Changing a nanobody against a YncE family protein

The target is a YncE family protein from Bacillus sp. SM2101, possibly a single domain of it.

Target sequence: MEILFIQSIFTPDGKLAYITNNVDGTVTVIDVNTHIVIVTIQIGSSPNIVAFTPDGKLAYVTNMGLVGQLDNTVSVIDVKTHSVIATIQVGSGPNVVAFTPDGKYAYVMNMGEFGQLDNSVSIIDVKIYSVIANVQVGDGPFVIALHLTENSPM

Starting nanobody, numbered sequentially along the chain: QVQLQESGGGLVQAGGSLRLSCAASGTGIFINAMGWYRQAPGKEREFVAAIYNNGRIDYADSVKGRFTISRDNAKNTVYLQMNSLKPEDTAVYYCAVEAFDFLRGKAEMYWGQGTQVTVSS

Co-folded model of the target and the binder:
């Protein structure tokens, strides 16, 4: 059985959907019950992937940038106010975001740029909106086995 | 594992046009970017163009305004339309794909076998 990393566009309570528009530099918020656009949030960069803190209070949006506007950041959106409250510099080519179950840390996978890969993880302290560590992810069975053991039943 | 099927290329006079294509296939991967590098005789392999899954497009300065990269997401296929070709564009063009491999937990670069483009005066 393959284990796939899936990023949800829905808030944990299932009430809102966050849709990124890479070209426009926006995030569209949709009410899931009514299917109506609530708001369109200006990010000012090329948003890609959305992840929500476990308590549903914050959205982390990765930004890789556009042609002529390179941007290796994460935008933090307050879900209640629909506003960007922080922009955090991370590594090259940010993509997958995962939170620790207690919501204290965000792990941002930096894949790198085309032809110049970077397999690193930026670790963000959610309380202070700051990178507190950058970790290189090695290419090896030890790293792969550790991930599978933590996520595999039994 | 990503498999790349390249097509296009050939001989063309200066000022002419060619279109390259590269189709990617594979399982357990997430394609982040597709594009081309090229290598002329006696030179290092150099970046040409890339298109990312978020819509970002990058071009080398030497090809801006002459080359256009595009993608058909349904076919996982990238295209390079090369217009106003010059003799200095003569090179082997390598399709390249950046993909995250979910089983290995890391990004990998996958390279095509290369396609010859020759631009005569």
């Amino acid at each position: 059985m393959e284990i796939l990393f899936i990023q949800s566009i829905f808030t944990p309570d299932g009430k809102l959907a966050y849709i990124t528009n890479n070209v426009d530099g926006t995030v569209t918020v949709i009410d899931v019950n009514t299917h109506i656009v609530i708001v369109t949030i200006q990010i000012g960069s090329s948003p890609n992937i959305v992840a929500f803190t476990p308590d549903g209070k914050l959205a982390y949006v990765t930004n890789m940038g556009l042609v002529g506007q390179l941007d290796n950041t994460v935008s933090v959106i307050d879900v209640k106010t629909h506003s960007v409250i922080a922009t955090i510099q991370v590594g090259s080519g940010p993509n997958v975001v995962a939170f620790t179950p207690d919501g204290k840390y965000a792990y941002v996978m930096n894949m790198g740029e085309f032809g110049q890969l970077d397999n690193s993880v930026s670790i963000i302290d959610v309380k202070i909106y700051s990178v507190i560590a950058n970790v290189q992810v090695g290419d090896g069975p030890f790293v792969i086995a550790l991930h599978l053991t933590e996520n595999s039943p039994m | 594992q990503v498999q790349l099927q390249e097509s296009g290329g050939g001989l063309v006079q200066a000022g002419g046009s060619l279109r390259l294509s590269c189709a990617a296939s594979g399982t357990g991967i997430f394609i982040n970017a597709m594009g081309w590098y090229r290598q002329a005789p006696g030179k290092e392999r150099e970046f040409v163009a890339a298109i990312y899954n978020n819509g970002r497009i990058d071009y080398a300065d030497s090809v801006k305004g002459r080359f256009t990269i595009s993608r058909d997401n349904a076919k996982n296929t990238v295209y390079l339309q090369m217009n106003s070709l010059k003799p200095e564009d003569t090179a082997v063009y390598y399709c390249a794909v950046e993909a995250f491999d979910f089983l290995r937990g890391k990004a990998e670069m996958y390279w095509g076998q290369g396609t010859q483009v020759t631009v005569s005066s």

All the structures and binding outcomes here come from computation, and none has been measured.

1. What does N32H+A107V do to the starting nanobody? Prediction: it binds better. In CDR1, histidine keeps the asparagine's hydrogen bond to target N95 and its contact with M111, and adds a bond to the backbone of G112. In CDR3, valine keeps the backbone bond to target N119 and extends the packing from M111 to L117 and N119. Nearby, binder F30 settles against target N95 and V96 and binder N53 bonds to target N48, although contacts with target G115 drop away. Both larger side chains seem to fill available space, but their shares of the gain cannot be separated. This variant becomes the current lead.

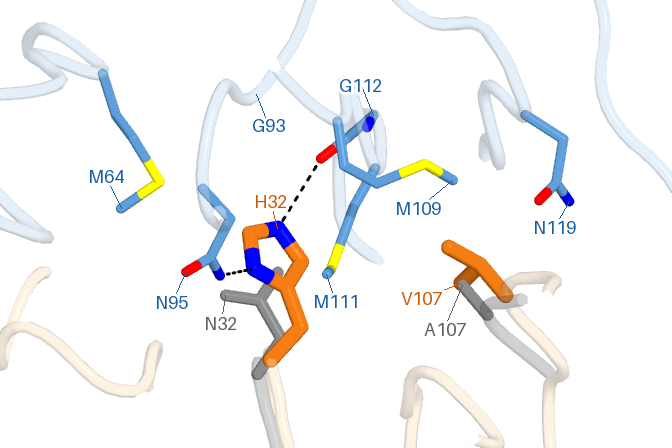
N32H+A107V near target N95, M111, G112 and N119, with old side chains in gray, new ones in orange and target residues in blue. Throughout, dashed lines are the polar contacts of just the one model drawn; a bond that most other predictions lack is treated as absent in the text.

2. How does the current lead respond to M34L+D58L? Prediction: binding is worse, and the pair is dropped. Position 34 in CDR1 only grazes target F114 with either side chain. In CDR2, leucine removes a negative charge close to target E113 and rests against V67. That looks favorable, so the contacts leave the loss unexplained. Position 34 usually points into a nanobody's core, where a new shape could matter, but either change may be responsible.

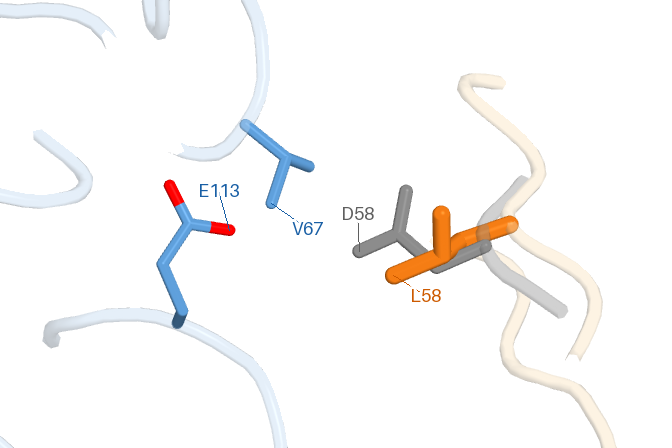
D58L beside target V67 and E113.

3. What about L103F in CDR3? Prediction: the variant binds about as well as the current lead, which stays in place. Leucine has no consistent contact with the target, and phenylalanine merely brushes target G140 and P141. The ring probably finds too little surface to make a difference.

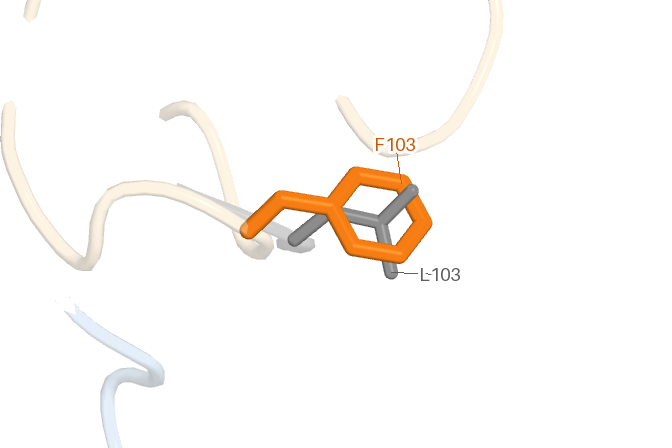
L103F, with no target residue close enough to be drawn.

4. Where does N53L in CDR2 take the design? Prediction: it binds far worse and is discarded. The asparagine hydrogen-bonds to target N48 and N95, both on strands, and a leucine side chain can bond to neither. The variant cannot be placed reliably on the target, so its contacts are unknown, but losing that polar pairing is a likely cause.

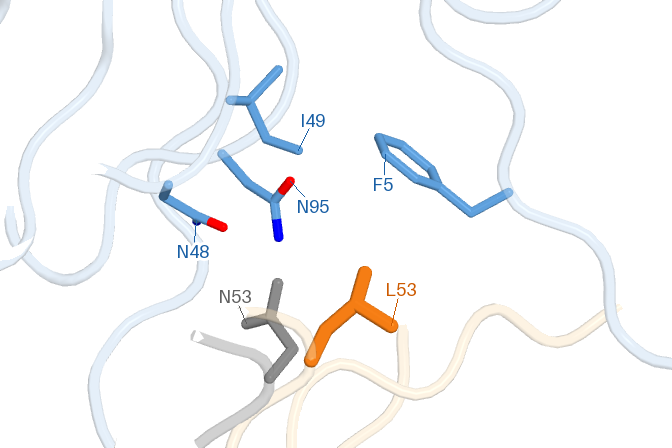
N53L with target F5, N48, I49 and N95.

5. What comes of N53R+F102Q? Prediction: binding is far worse, so neither change is kept. In the current lead, binder N53 bonds to target N48 and N95, while F102 in CDR3 lies against target F5. The variant has no dependable bound structure. Arginine can donate hydrogen bonds but may be too long for an asparagine's place, and glutamine gives up an aromatic ring. The damage cannot be assigned to just one of them.

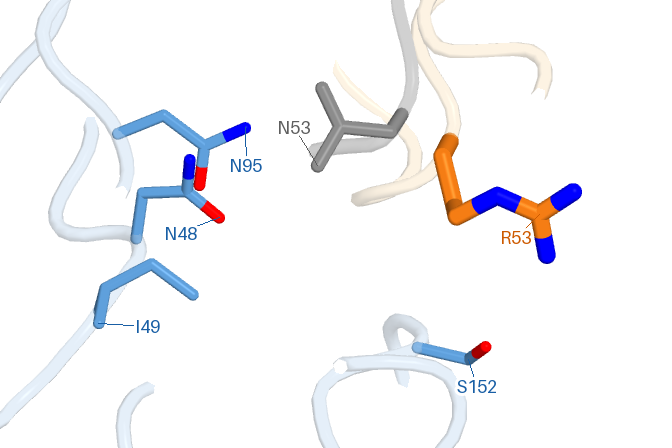
N53R with target N48, I49, N95 and S152.

6. How does G55T fare in CDR2? Prediction: it binds worse, and glycine stays. Both residues make only glancing contact with target N22, so the differences show up among the neighbors. Binder Y52 loses its packing with target F114, N53 its bond to target N48, and N54 its bond to the backbone of target S46. Glycine allows backbone angles that threonine resists, which suggests that the change distorts the turn presenting these residues.

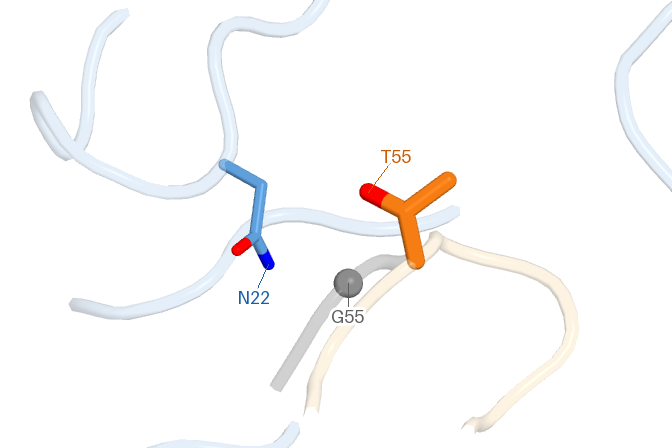
G55T next to target N22.

7. What is the effect of F30S in CDR1? Prediction: the variant binds worse and is set aside. The phenylalanine covers target N95, V96 and M111, a partly hydrophobic patch that a small, polar serine would presumably leave exposed. This is inferred from the current lead, because the variant's placement is uncertain.

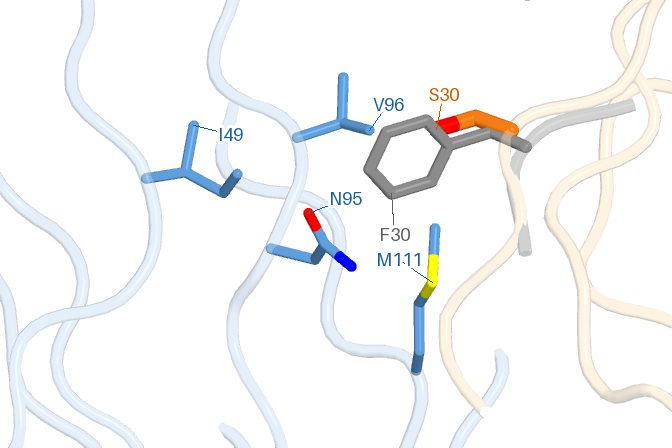
F30S with target I49, N95, V96 and M111.

8. And F100V in CDR3? Prediction: this one binds far worse, so phenylalanine remains. Its ring sits against target M109 and M111, and flexible methionine side chains mold well around aromatic rings. Valine is also hydrophobic but probably too short to reach both. No trustworthy complex emerges to confirm that reading.

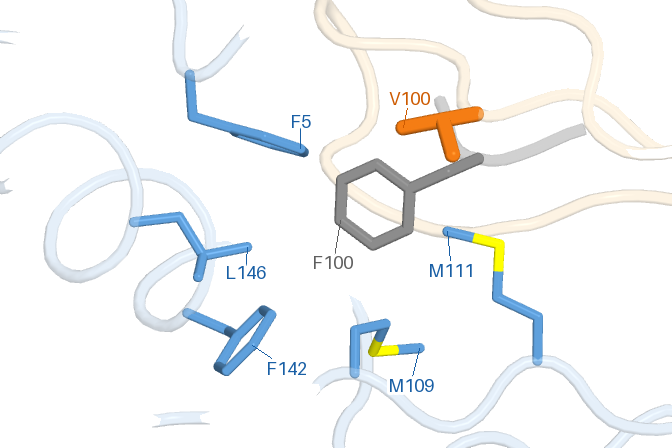
F100V laid onto the earlier design's pose, with target F5, M109, M111, F142 and L146.

9. What happens with H32R? Prediction: binding is far worse, and histidine is retained. The compact ring nestles against target N95 and M111 while bonding to N95 and the backbone of G112. Arginine has hydrogen bond donors too, but its length and charge may not fit a pocket that accepts asparagine or histidine. How the variant would sit on the target is unresolved.

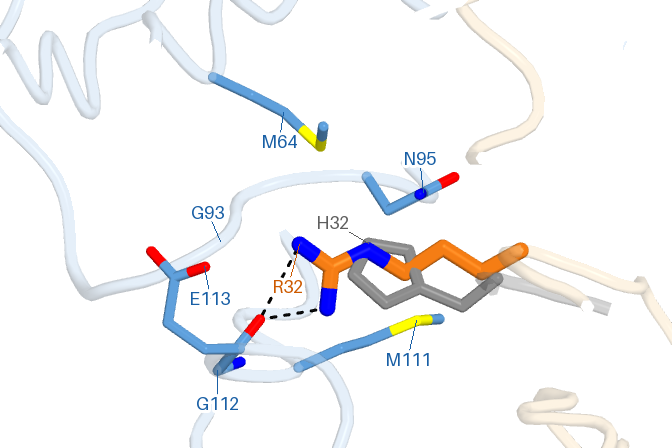
H32R among target G93, N95, M111, G112 and E113.

10. What does E98Q in CDR3 bring? Prediction: it binds better. Glutamate already lies against target F114 and L117. Glutamine keeps those contacts and adds hydrogen bonds to the backbone of target M111, E113 and G115, while binder M109 regains contact with target L117. The two side chains are nearly the same size, but an amide can donate hydrogen bonds to backbone carbonyls and a charged carboxylate cannot. That, along with shedding a charge beside hydrophobic residues, probably explains the gain. The variant is now the current lead.

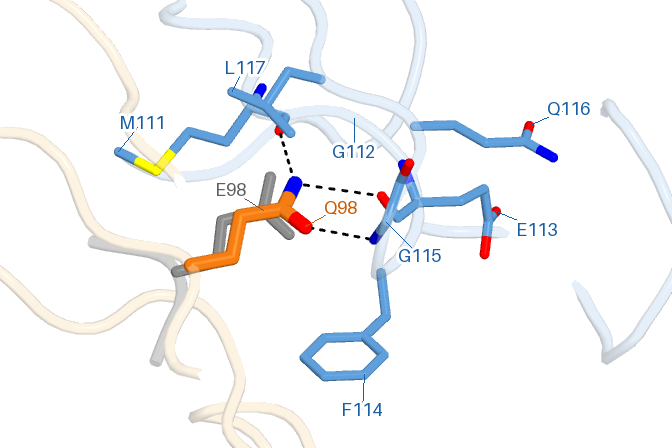
E98Q beside the target loop from M111 to L117.

11. How does D58H in CDR2 turn out? Prediction: binding is better, and this variant takes over as the current lead. Aspartate here touches target V67 but also puts a negative charge near target E113. Histidine keeps the V67 contact without the like charge, so relief of repulsion is a plausible reason. Leucine also removed that charge in variant 2, which suggests either that M34L hid a benefit there or that histidine suits this spot in a way leucine does not.

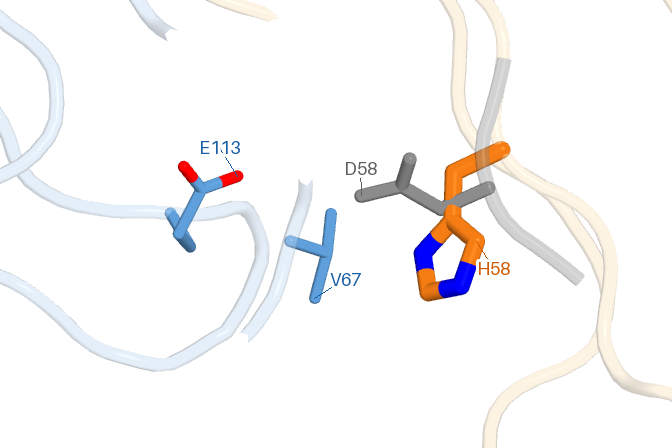
D58H beside target V67 and E113.

12. What follows from R104V+G105L in CDR3? Prediction: binding is about the same, and the current lead is unchanged. Arginine only skims target G138, and valine makes no lasting contact. Leucine gives up the glycine's backbone hydrogen bond with G138 for light contact with target V137, F142 and I144. Either these small differences cancel or this stretch of the loop contributes little.

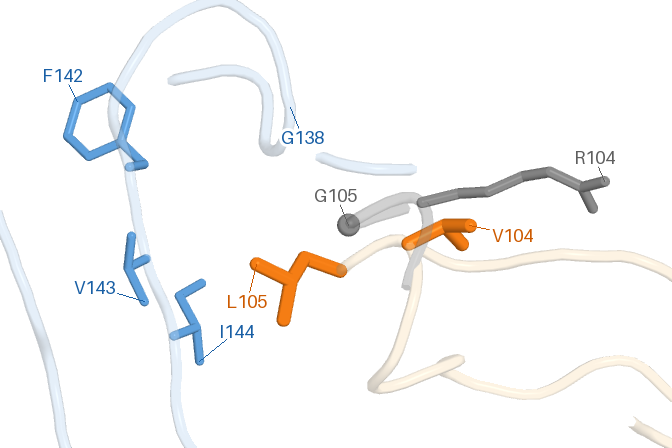
R104V+G105L near target G138, F142, V143 and I144.

13. What does the CDR3 pair F102W+M109F do? Prediction: it binds far worse and is not carried forward. Binder F102 has no regular contact in the current lead, whereas tryptophan reaches target V96. At binder position 109, phenylalanine keeps the methionine's contacts with target F114 and L117 and adds G115. Binder K106 slips away from target G138, but the contacts hardly explain so large a loss. One or both bulkier side chains may strain the loop.

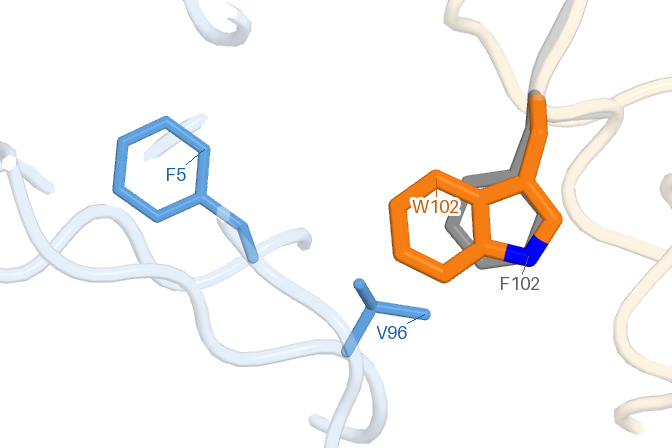
F102W with target F5 and V96, the old binder laid onto the new pose.

14. How does the design take N53I? Prediction: the variant binds worse, so asparagine stays. This time a bound structure is available, and it shows isoleucine just brushing target N48 and N95, with the hydrogen bonds to both gone. Binder F102 picks up contact with target F5, evidently not enough to compensate. Together with the leucine and arginine variants, this points to a site that favors a short, polar side chain.

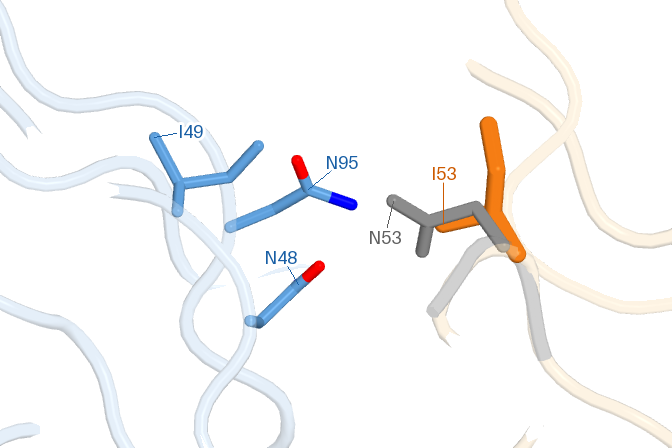
N53I with target N48, I49 and N95.

15. What is the result of I29F in CDR1? Prediction: binding is essentially unchanged, and the change is not adopted. Neither side chain engages the target consistently, which probably explains the indifference. Binder F30 loses contact with target V96, and binder M109 with target L117, at no apparent cost.

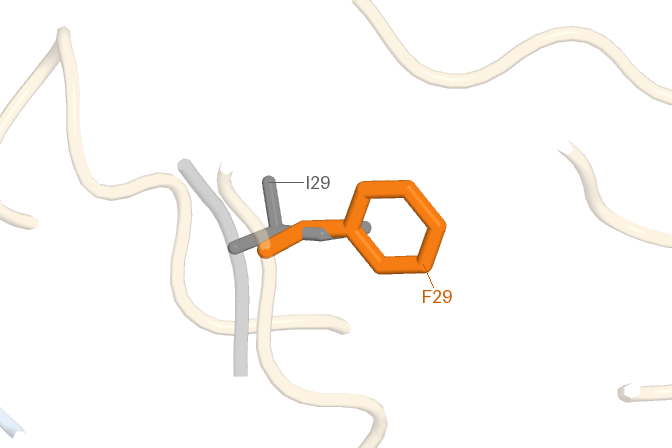
I29F, with no target residue near enough to be shown.

16. Where does H58D+Q98L leave the design? Prediction: it binds far worse, and both changes are rejected. The restored aspartate loses the histidine's contact with target V67. Leucine fits against target E113, F114 and L117 but cannot make the glutamine's hydrogen bonds to the loop backbone. Binder A33 also loses contact with target F114, and Y52 its bond to target E113. Reversing D58H is expected to cost something, and the missing amide probably adds to that, though leucine is not tested alone.

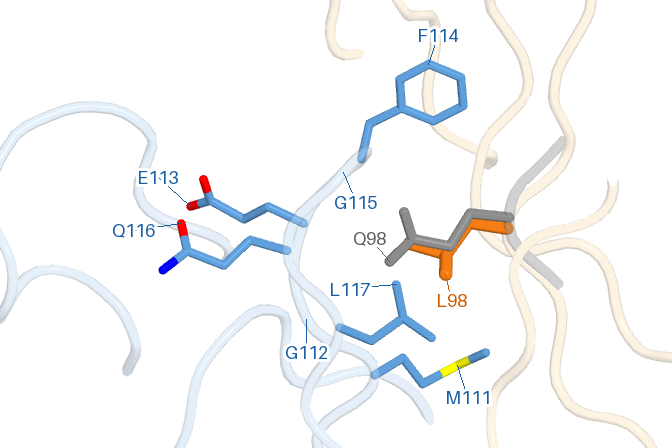
Q98L beside the target loop from M111 to L117.

17. What about Y52N in CDR2? Prediction: binding is far worse, and tyrosine is kept. Its ring lies against target M64, E113 and F114, and it hydrogen-bonds to E113 and the backbone of F114. Asparagine manages only a faint touch on M64, and binder R56 loses its own contact with that methionine. Polarity alone seems insufficient where the tyrosine's reach and flat surface bridge two target loops.

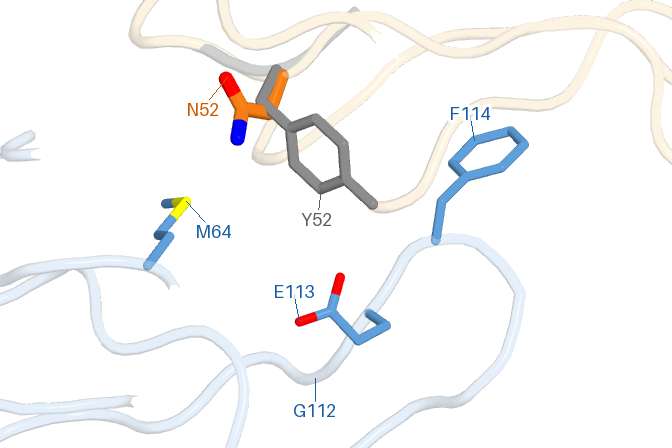
Y52N with target M64, G112, E113 and F114.

18. How does G35E+H58D fare? Prediction: the variant binds far worse, leaving the current lead as it is. G35, at the end of CDR1, sits at the fringe of contact with target F114, and H58 rests on target V67. With no credible bound structure, the explanation is tentative. Glutamate could crowd the space around the F114 ring and bury a charge, while aspartate brings back the like charge near target E113. Their separate costs are unknown.

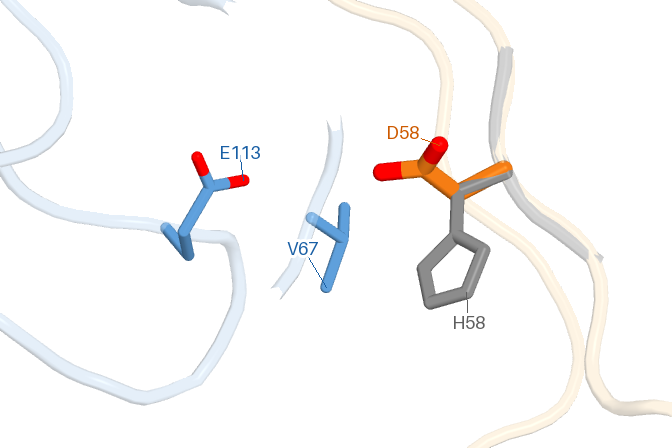
H58D laid onto the earlier design's pose, with target V67 and E113.

The best design overall is variant 11, which carries N32H+D58H+E98Q+A107V. It is predicted to bind far better than the starting nanobody, and its interface is modelled with confidence.

Final sequence: QVQLQESGGGLVQAGGSLRLSCAASGTGIFIHAMGWYRQAPGKEREFVAAIYNNGRIHYADSVKGRFTISRDNAKNTVYLQMNSLKPEDTAVYYCAVQAFDFLRGKVEMYWGQGTQVTVSS

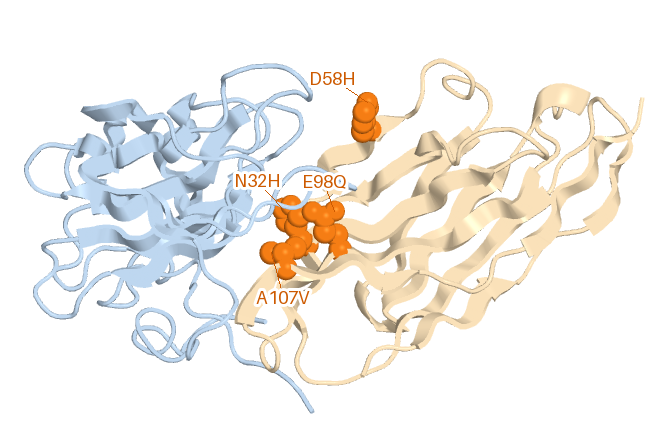
The whole final complex, with the target in pale blue, the binder in pale orange and the side chains that differ from the start as orange spheres.

So what does this target want from a binder? The predictions favor a close fit around its loop from M111 to L117. Target F114 is cradled by binder A33, Y37, F47, A50, Y52, A96, Q98 and M109. Within that group, they favor tyrosine at 52 for both packing and hydrogen bonds, and a neutral amide at 98 to pair with the loop's backbone.

Around this center, the predictions favor aromatic rings at binder positions 30 and 100, covering target V96, M109 and M111. Target N48 and N95 suit compact polar partners, with asparagine at binder position 53 and histidine at 32. That histidine and the valine at 107 are supported as a pair. Near target E113, where binder R56 forms a salt bridge, histidine at 58 is preferred to aspartate, and glycine at 55 appears to preserve the CDR2 turn.

The predictions argue against shrinking binder F30, Y52 or F100, placing arginine at 32, making 53 hydrophobic, or putting an acid at 58 or 98. Enlarging 102 and 109 together also fares badly, as does glutamate at 35 combined with aspartate at 58. The hydrophobic changes tried at binder positions 29 and 103 to 105 bring no predicted gain.